Tuning a nanobody against a DsbA family protein

The target is a DsbA family protein from Streptomyces nitrosporeus, possibly just one domain of it.

Target sequence: MSDSTSAAPVVLDAWFDLECPDCHQALTDVHALRARYGDRLEIRLRHFPLEKHKHAYAAAQAAEEAVAQGLGWPYAEAVLARTAGLARGGEPVLLEVARRLGLDAEEFDTALIDGRHLLIVDADQAEGKAIGVTGTPTYVIGDQRLDGGKSQEGLRARIEEIADRLLADRD

Starting nanobody, numbered sequentially along the chain: EVQLVESGGGLVQPGGSLRLSCVGSGRSLSDYGLGWYRQAPGQEPEFLARIFIDGRTNYADSVKGRFTISRDLAKSTVYLQMDYLKPEDTAVYYCNAIDALYAEEAWGQGTQVTVSS

Modelled complex:
């Protein structure tokens, strides 16, 4: 593992919609990038709930509650594995994922009702729109926006090329 | 990959106590949310307890006050102390580790706990 006190990690922002099947597909690349770079690459979940996905806003808020409870990415990935179920079942699916992971599901229910994470989700969506995100998944690394909404072919290779260059420039 | 092996199961009388252990290998447990689940025949697995990376704990209502999760990171071990055991606690008990950074999950093979007089 690299010594993070020597250099900050390269940041990859992943604008995801948690009801989006393409974002579930993208997890293959996310896992490969984690394996290749370890702590030299920080992959951040950024919320971009699409208006066509009825439960995406609720899912984004639930993922922020999971962040608060310490299992953000595990929760987000578990929800992404259930996009068809989420589309049919709504918020009960979000609570069931929380229970399965051993998170405090009563606090999840409270958080969705009181809207405590809505401002974070809205801020992410607004920033995504401002930098040109129009679909999901969309990645931002360095000064590059990489759109995966139509096709994800070759996307990991482009991310790796940029990450390798940014890491090399720090030496 | 982290690999998990449970131990400490067995037969115990109602009202008794038992301590389960789960030893992790391959990676440090310090990066994992560690948990215990149980499964009785024909039933879905039931969450029991989790200890998070920062040491906070969460318990299912069914075991709150009777079960205690703890860990010893130097020994790469997570424990479940079970007190005041009841026949309905009879199940296979599984330890679980969730990688908070990489979203990977590992399970042990399980250890049988039987509460019977």
């Amino acid at each position: 593992m690299s010594d993070s006190t020597s250099a900050a990690p390269v940041v990859l922002d992943a604008w995801f919609d948690l009801e989006c099947p393409d974002c579930h597909q993208a997890l293959t690349d996310v896992h490969a990038l984690r394996a290749r770079y370890g702590d030299r690459l920080e992959i951040r979940l950024r919320h971009f709930p699409l208006e066509k996905h009825k439960h995406a806003y609720a899912a984004a808020q639930a993922a922020e509650e999971a962040v608060a409870q310490g299992l953000g990415w595990p929760y987000a990935e578990a929800v992404l594995a259930r996009t068809a179920g989420l589309a049919r079942g709504g918020e009960p699916v979000l609570l069931e994922v929380a229970r399965r992971l051993g998170l405090d599901a009563e606090e999840f229910d409270t958080a969705l009702i009181d809207g405590r994470h809505l401002l974070i989700v809205d801020a992410d969506q607004a920033e995504g729109k401002a930098i040109g995100v129009t679909g999901t998944p969309t990645y931002v690394i360095g000064d590059q926006r990489l759109d995966g909404g139509k096709s994800q072919e070759g996307l990991r290779a482009r991310i790796e090329e940029i990450a390798d260059r940014l890491l090399a420039d720090r030496d | 990959e982290v690999q998990l092996v449970e131990s400490g199961g067995g037969l115990v009388q109602p009202g008794g106590s038992l301590r389960l252990s789960c030893v992790g290998s391959g990676r440090s447990l310090s990066d994992y949310g560690l948990g215990w689940y149980r499964q009785a025949p024909g039933q879905e697995p039931e969450f029991l307890a989790r200890i998070f990376i920062d040491g906070r704990t969460n318990y299912a209502d069914s075991v709150k006050g009777r079960f205690t999760i703890s860990r010893d990171l130097a020994k790469s071990t997570v424990y479940l102390q079970m007190d005041y055991l009841k026949p309905e606690d009879t199940a296979v008990y599984y330890c679980n580790a969730i990688d908070a950074l990489y979203a990977e999950e590992a399970w042990g093979q399980g250890t049988q706990v039987t509460v019977s007089s």

Every structure and binding outcome here is a computed prediction, not a measurement.

Problem: Is the S28D+L101R+Y102S mutant predicted to bind more weakly or more strongly than the starting design?

Solution: More strongly, by the prediction, so it becomes the current lead. In CDR3, the binder's L101 only grazes target R34 and W73, whereas R101 forms a salt bridge with target D39 and a backbone hydrogen bond to R34. S102 keeps the tyrosine's backbone bond to R34 but loses its packing, and binder A103 lets go of W73. Position 28, in CDR1, makes no steady contact either way. The new charge pair is a plausible cause, though no substitution is tested alone.

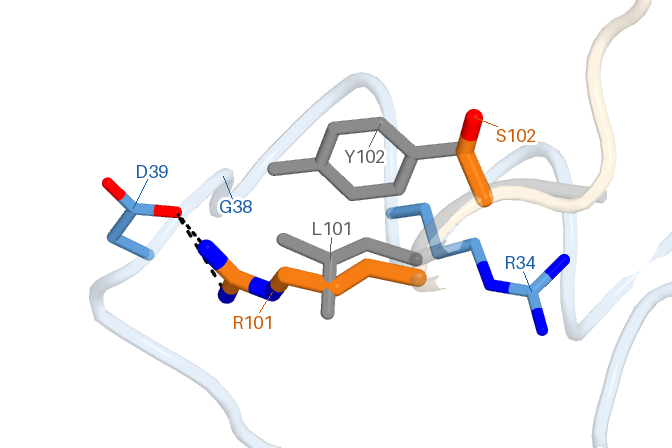
Y102S and L101R beside target R34, G38 and D39, with old side chains gray, new ones orange and target residues blue. The close-ups each come from a single predicted structure, whose polar contacts are dashed; the discussion ignores those that don't recur across predictions.

Problem: If the binder carried R50S+A100F+R101M, would its predicted binding get stronger?

Solution: No, it is predicted to weaken sharply, with no reliable pose. The mutant replaces CDR2's R50, which hydrogen-bonds to the backbone of target L101, and removes the salt bridge to target D39. It also puts a ring where CDR3's A100 skims the target. Any of these could be responsible.

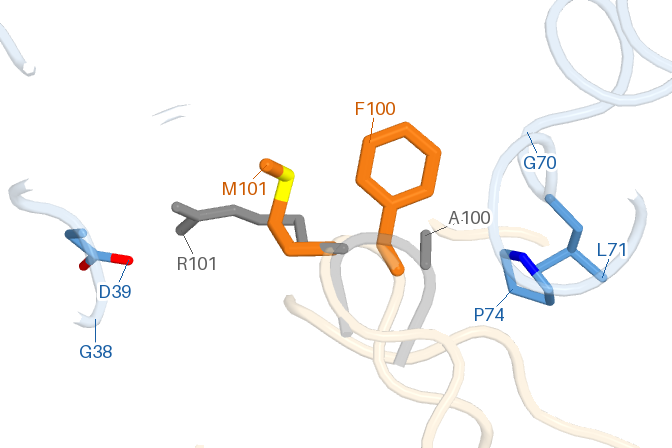
A100F and R101M overlaid on the lead's pose, with target G38, D39, G70, L71 and P74.

Problem: What does S102V do to target engagement?

Solution: It is predicted to weaken it greatly. Valine packs against target R34, but the backbone hydrogen bond to that residue disappears. Serine and tyrosine both allow the bond, so valine's branching close to the backbone may be the trouble.

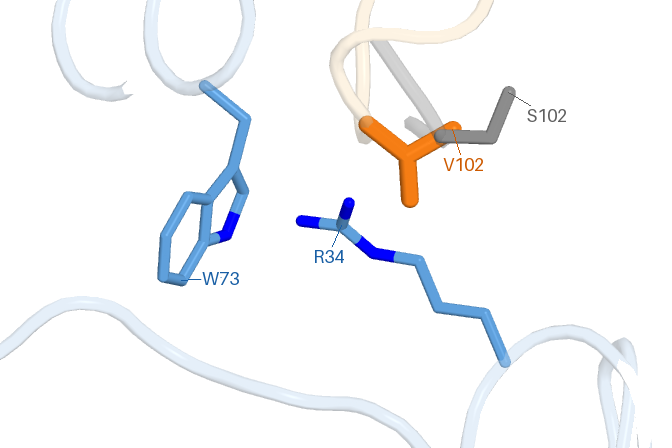
S102V beside target R34 and W73.

Problem: Can D99L+A100L+A103L be expected to out-bind the current lead?

Solution: No, it is predicted to fall far short, and its placement is uncertain. In the lead's CDR3, D99 brushes target P74, A100 skims the same area, and A103 rests on target P74 and E77. Three leucines may crowd this stretch, though their effects cannot be separated.

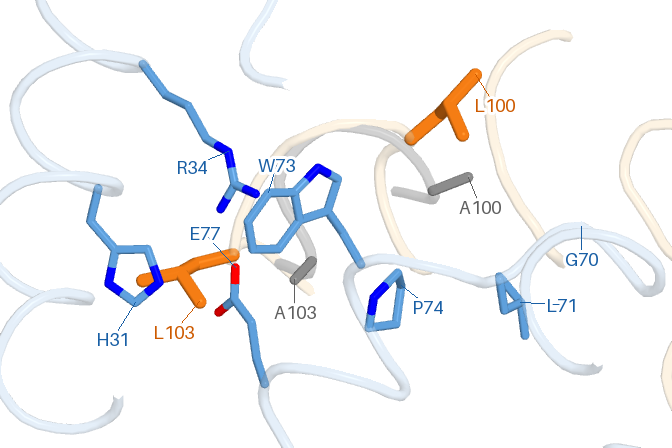
A103L and A100L overlaid on the lead's pose, with target H31, R34, G70, L71, W73, P74 and E77.

Problem: Is A100P predicted to make a worse binder than the current lead?

Solution: No, it is predicted to bind better and takes over as lead. Proline makes the same faint contacts as alanine, with target G70, L71, W73 and P74, so these don't explain the gain. Its ring restricts the backbone and may hold CDR3 in a suitable shape.

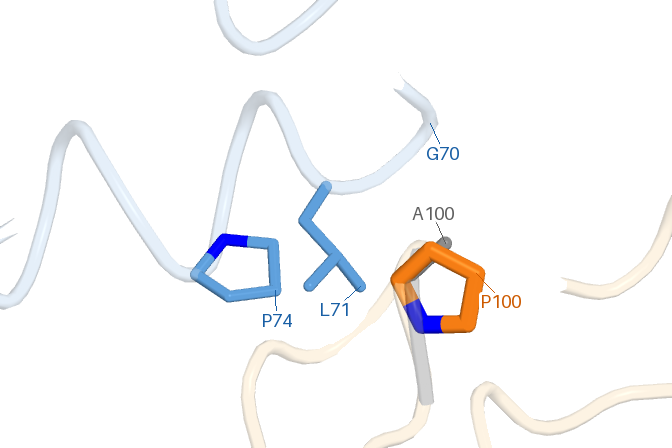
A100P beside target G70, L71 and P74.

Problem: How does P100Y look for binding?

Solution: Poor, with a steep predicted decline. Tyrosine packs against target G70 and L71, which proline only brushes, and binder R56 gains a hydrogen bond to the backbone of target A68. The added contacts don't account for the result. Since alanine also does better than tyrosine, the site seems to prefer something compact.

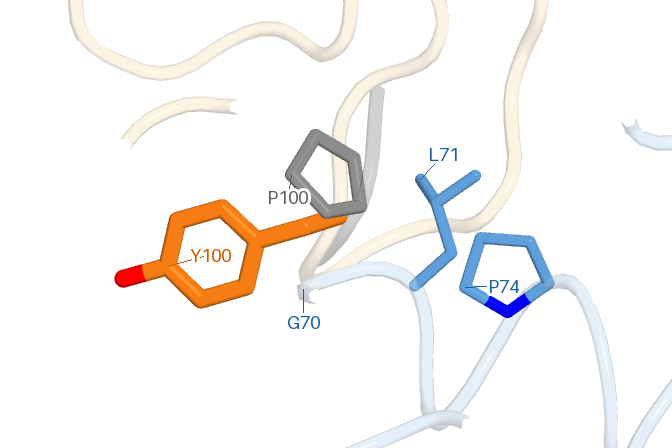
P100Y beside target G70, L71 and P74.

Problem: Would S102G be expected to bind more weakly or more strongly than the current lead?

Solution: More weakly, the prediction says. The backbone hydrogen bond to target R34 gives way to glancing contacts with target H31, R34, W73 and E77. Glycine may leave the loop too flexible to hold the bond, which valine also loses.

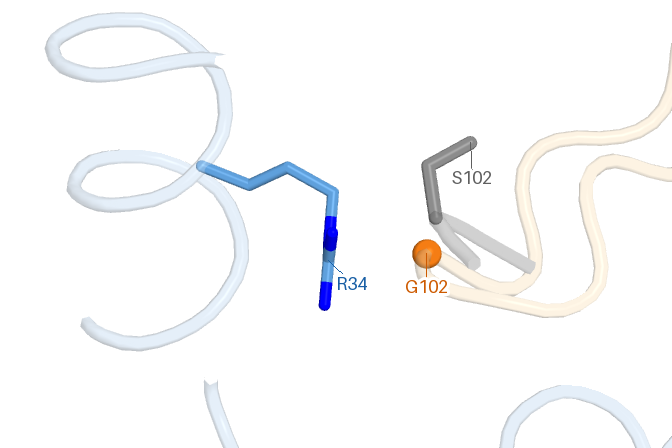
S102G beside target R34.

Problem: If the binder carried R56K, would its modelled binding get stronger?

Solution: No, predicted binding stays about the same, and the lead keeps R56. This CDR2 arginine lies against target Q69 and hydrogen-bonds to its backbone, while lysine finds no steady contact. Those interactions appear dispensable.

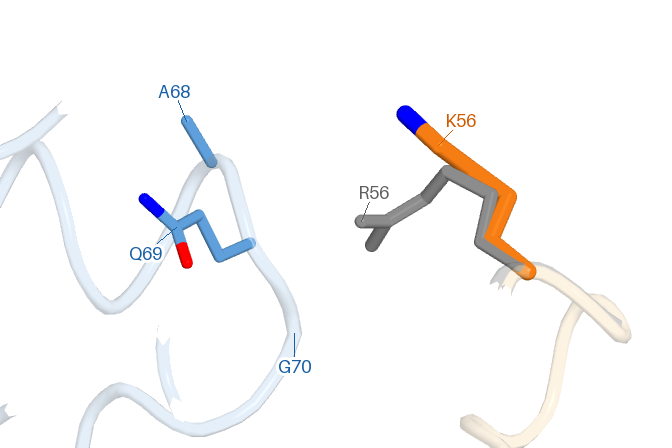
R56K beside target A68, Q69 and G70.

Problem: What is the consequence of R56K+I98N+P100I for target engagement?

Solution: Far weaker predicted engagement, with no dependable pose. Because R56K is neutral alone, suspicion falls on the CDR3 pair. Polar asparagine replaces I98, which packs against target L71 and P74, and a branched side chain replaces the rigid P100.

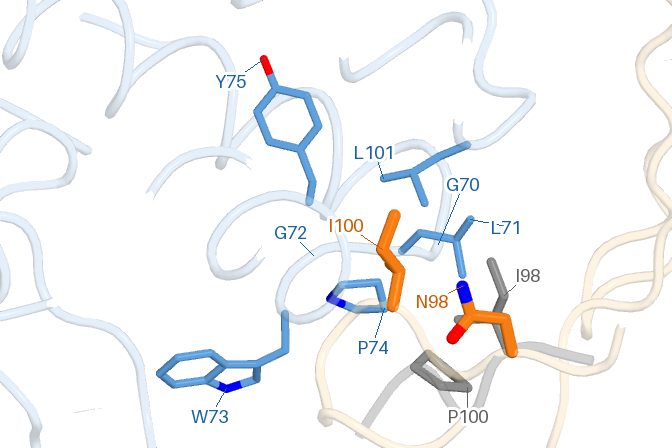
P100I and I98N overlaid on the lead's pose, with target G70, L71, G72, W73, P74, Y75 and L101.

Problem: Can I98T be expected to out-bind the current lead?

Solution: No, it falls far short in the prediction, which finds no convincing pose. Threonine keeps isoleucine's branching but is shorter and carries a hydroxyl. It probably covers the nonpolar patch at target L71 and P74 poorly.

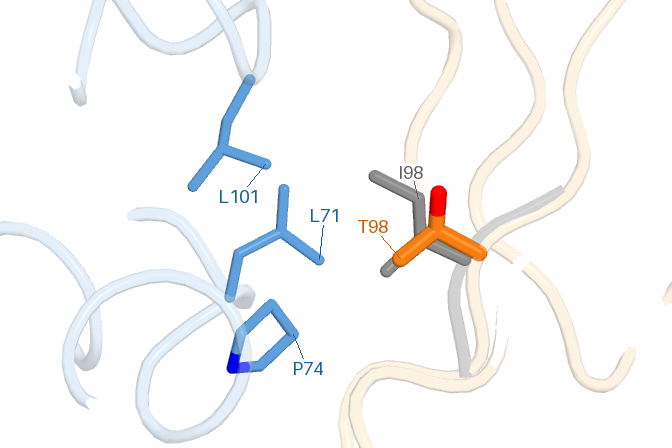
I98T beside target L71, P74 and L101.

Problem: Is I98F+P100W+S102D predicted to make a worse binder than the current lead?

Solution: Yes, it is predicted to bind far worse, without a trustworthy pose. Two large rings replace the binder residues next to target L71 and P74, and an acid replaces the serine whose backbone bonds to target R34. Crowding is plausible, but no single substitution can be blamed.

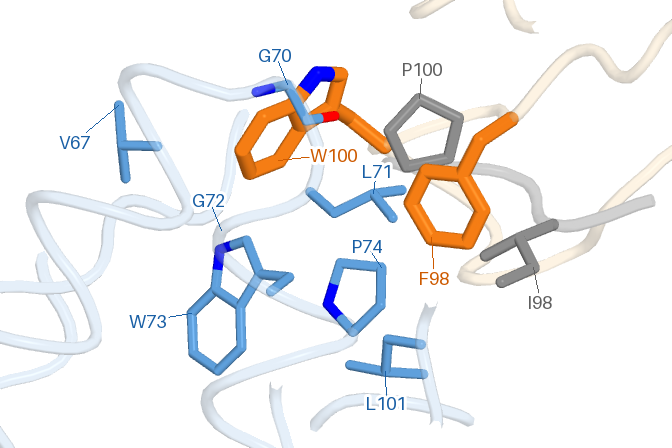
P100W and I98F with target V67, G70, L71, G72, W73, P74 and L101.

Problem: How does G33S look for binding?

Solution: Promising: predicted binding improves, making this mutant the current lead. The CDR1 glycine has no steady target contact, while serine just reaches target L71. So light a touch explains little, and a small side chain may also help by steadying the binder's backbone.

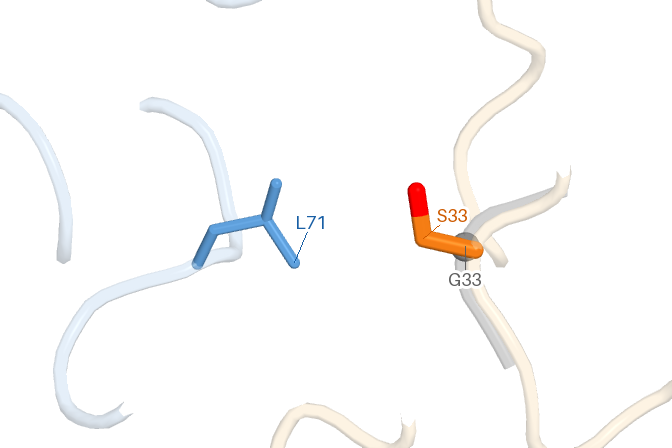
G33S beside target L71.

Problem: Is A103K predicted to bind more weakly or more strongly than the current lead?

Solution: Much more weakly, as modelled. Lysine still lies against target E77, but forms no salt bridge and loses alanine's packing with target P74. Next door, binder S102 trades its backbone hydrogen bond to target R34 for simple packing. The long side chain seems to displace the loop.

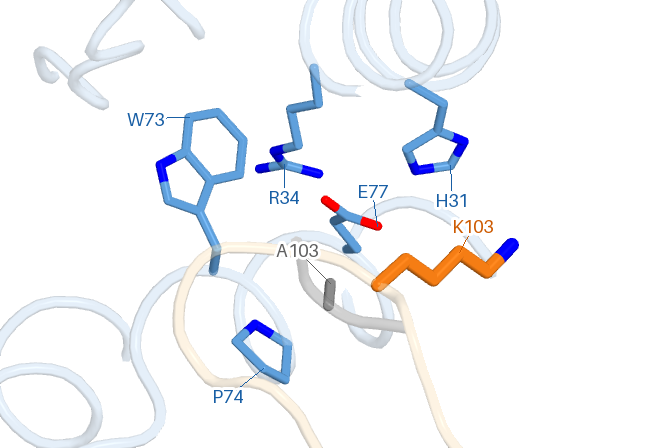
A103K beside target H31, R34, W73, P74 and E77.

Problem: If the binder carried N58W, would its computed binding get stronger?

Solution: No, it is expected to weaken greatly. In CDR2, N58 hydrogen-bonds to the backbone of target G102 and L103 and rests against target D104. Tryptophan packs against L103 and D104 but makes neither bond. This target loop apparently needs a polar partner more than extra surface.

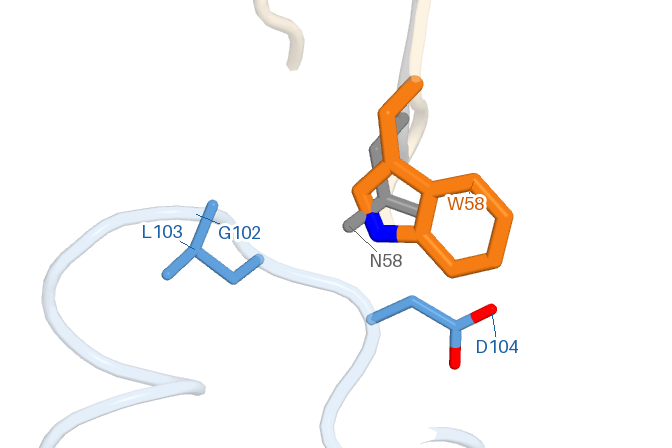
N58W beside target G102, L103 and D104.

Problem: What does S33N do to target engagement?

Solution: It is predicted to weaken it. Asparagine hydrogen-bonds to the backbone of target G70 and packs against L71, which serine only grazes, and binder A103 regains target W73. However, binder N58 loses its packing with target D104, as does binder P100 with L71. The larger residue may win local contacts by shifting the wider interface.

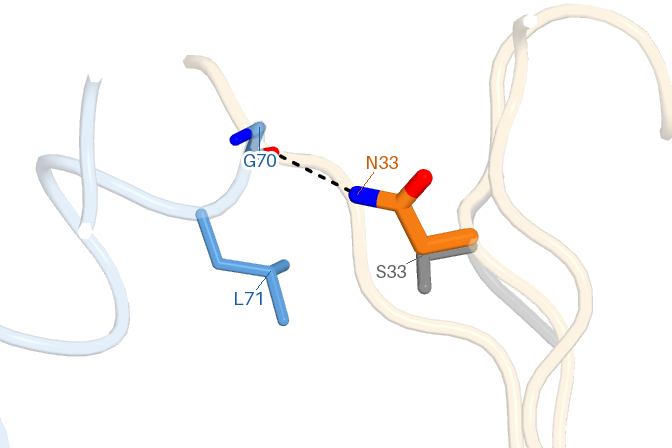
S33N beside target G70 and L71.

Problem: Can E105Q be expected to out-bind the current lead?

Solution: No, the prediction is roughly a tie, so E105 stays. This CDR3 glutamate has no steady contact, and glutamine merely brushes target L101. Charge seems to matter little at this edge of the interface.

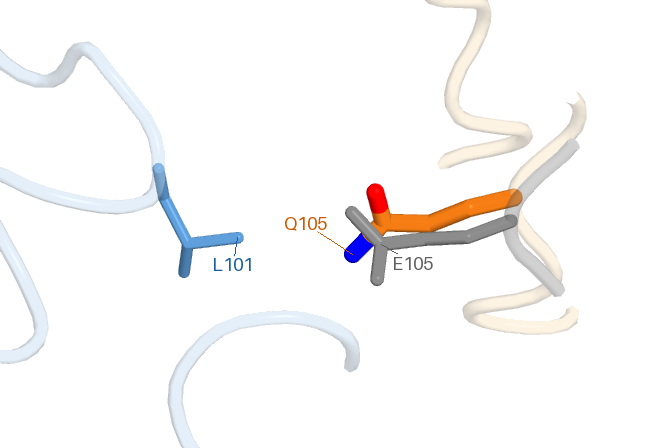
E105Q beside target L101.

The best design overall carries S28D+G33S+A100P+L101R+Y102S. It has a confidently modelled interface and is predicted to bind far better than the starting nanobody.

Final sequence: EVQLVESGGGLVQPGGSLRLSCVGSGRDLSDYSLGWYRQAPGQEPEFLARIFIDGRTNYADSVKGRFTISRDLAKSTVYLQMDYLKPEDTAVYYCNAIDPRSAEEAWGQGTQVTVSS

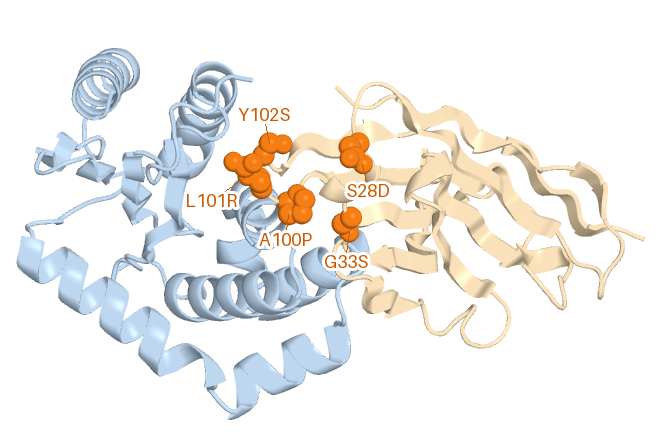
The final complex, with the target pale blue, the binder pale orange and side chains that differ from the start as orange spheres.

The predictions favor a close, compact fit around target L71 and P74, with hydrophobic isoleucine at binder position 98, proline at 100, alanine at 103 and serine at 33. Beside this patch, they favor a CDR3 backbone that hydrogen-bonds to target R34, with serine at 102 and arginine at 101 reaching target D39, although that arginine is never tested alone.

The target backbone from R100 to L103 takes polar partners in the binder's Y37, R50 and N58, while binder F47 and F52 add aromatic packing. Of these, only N58 is probed by itself, and the predictions favor keeping its amide. Binder positions 56 and 105 tolerate the conservative swaps tried.

The substitutions to avoid, by these predictions, are bulky residues at binder positions 58, 100 and 103, a shorter polar residue at 98, asparagine at 33, and valine or glycine at 102. Extra packing does not appear to make up for a lost backbone hydrogen bond at 58 or 102.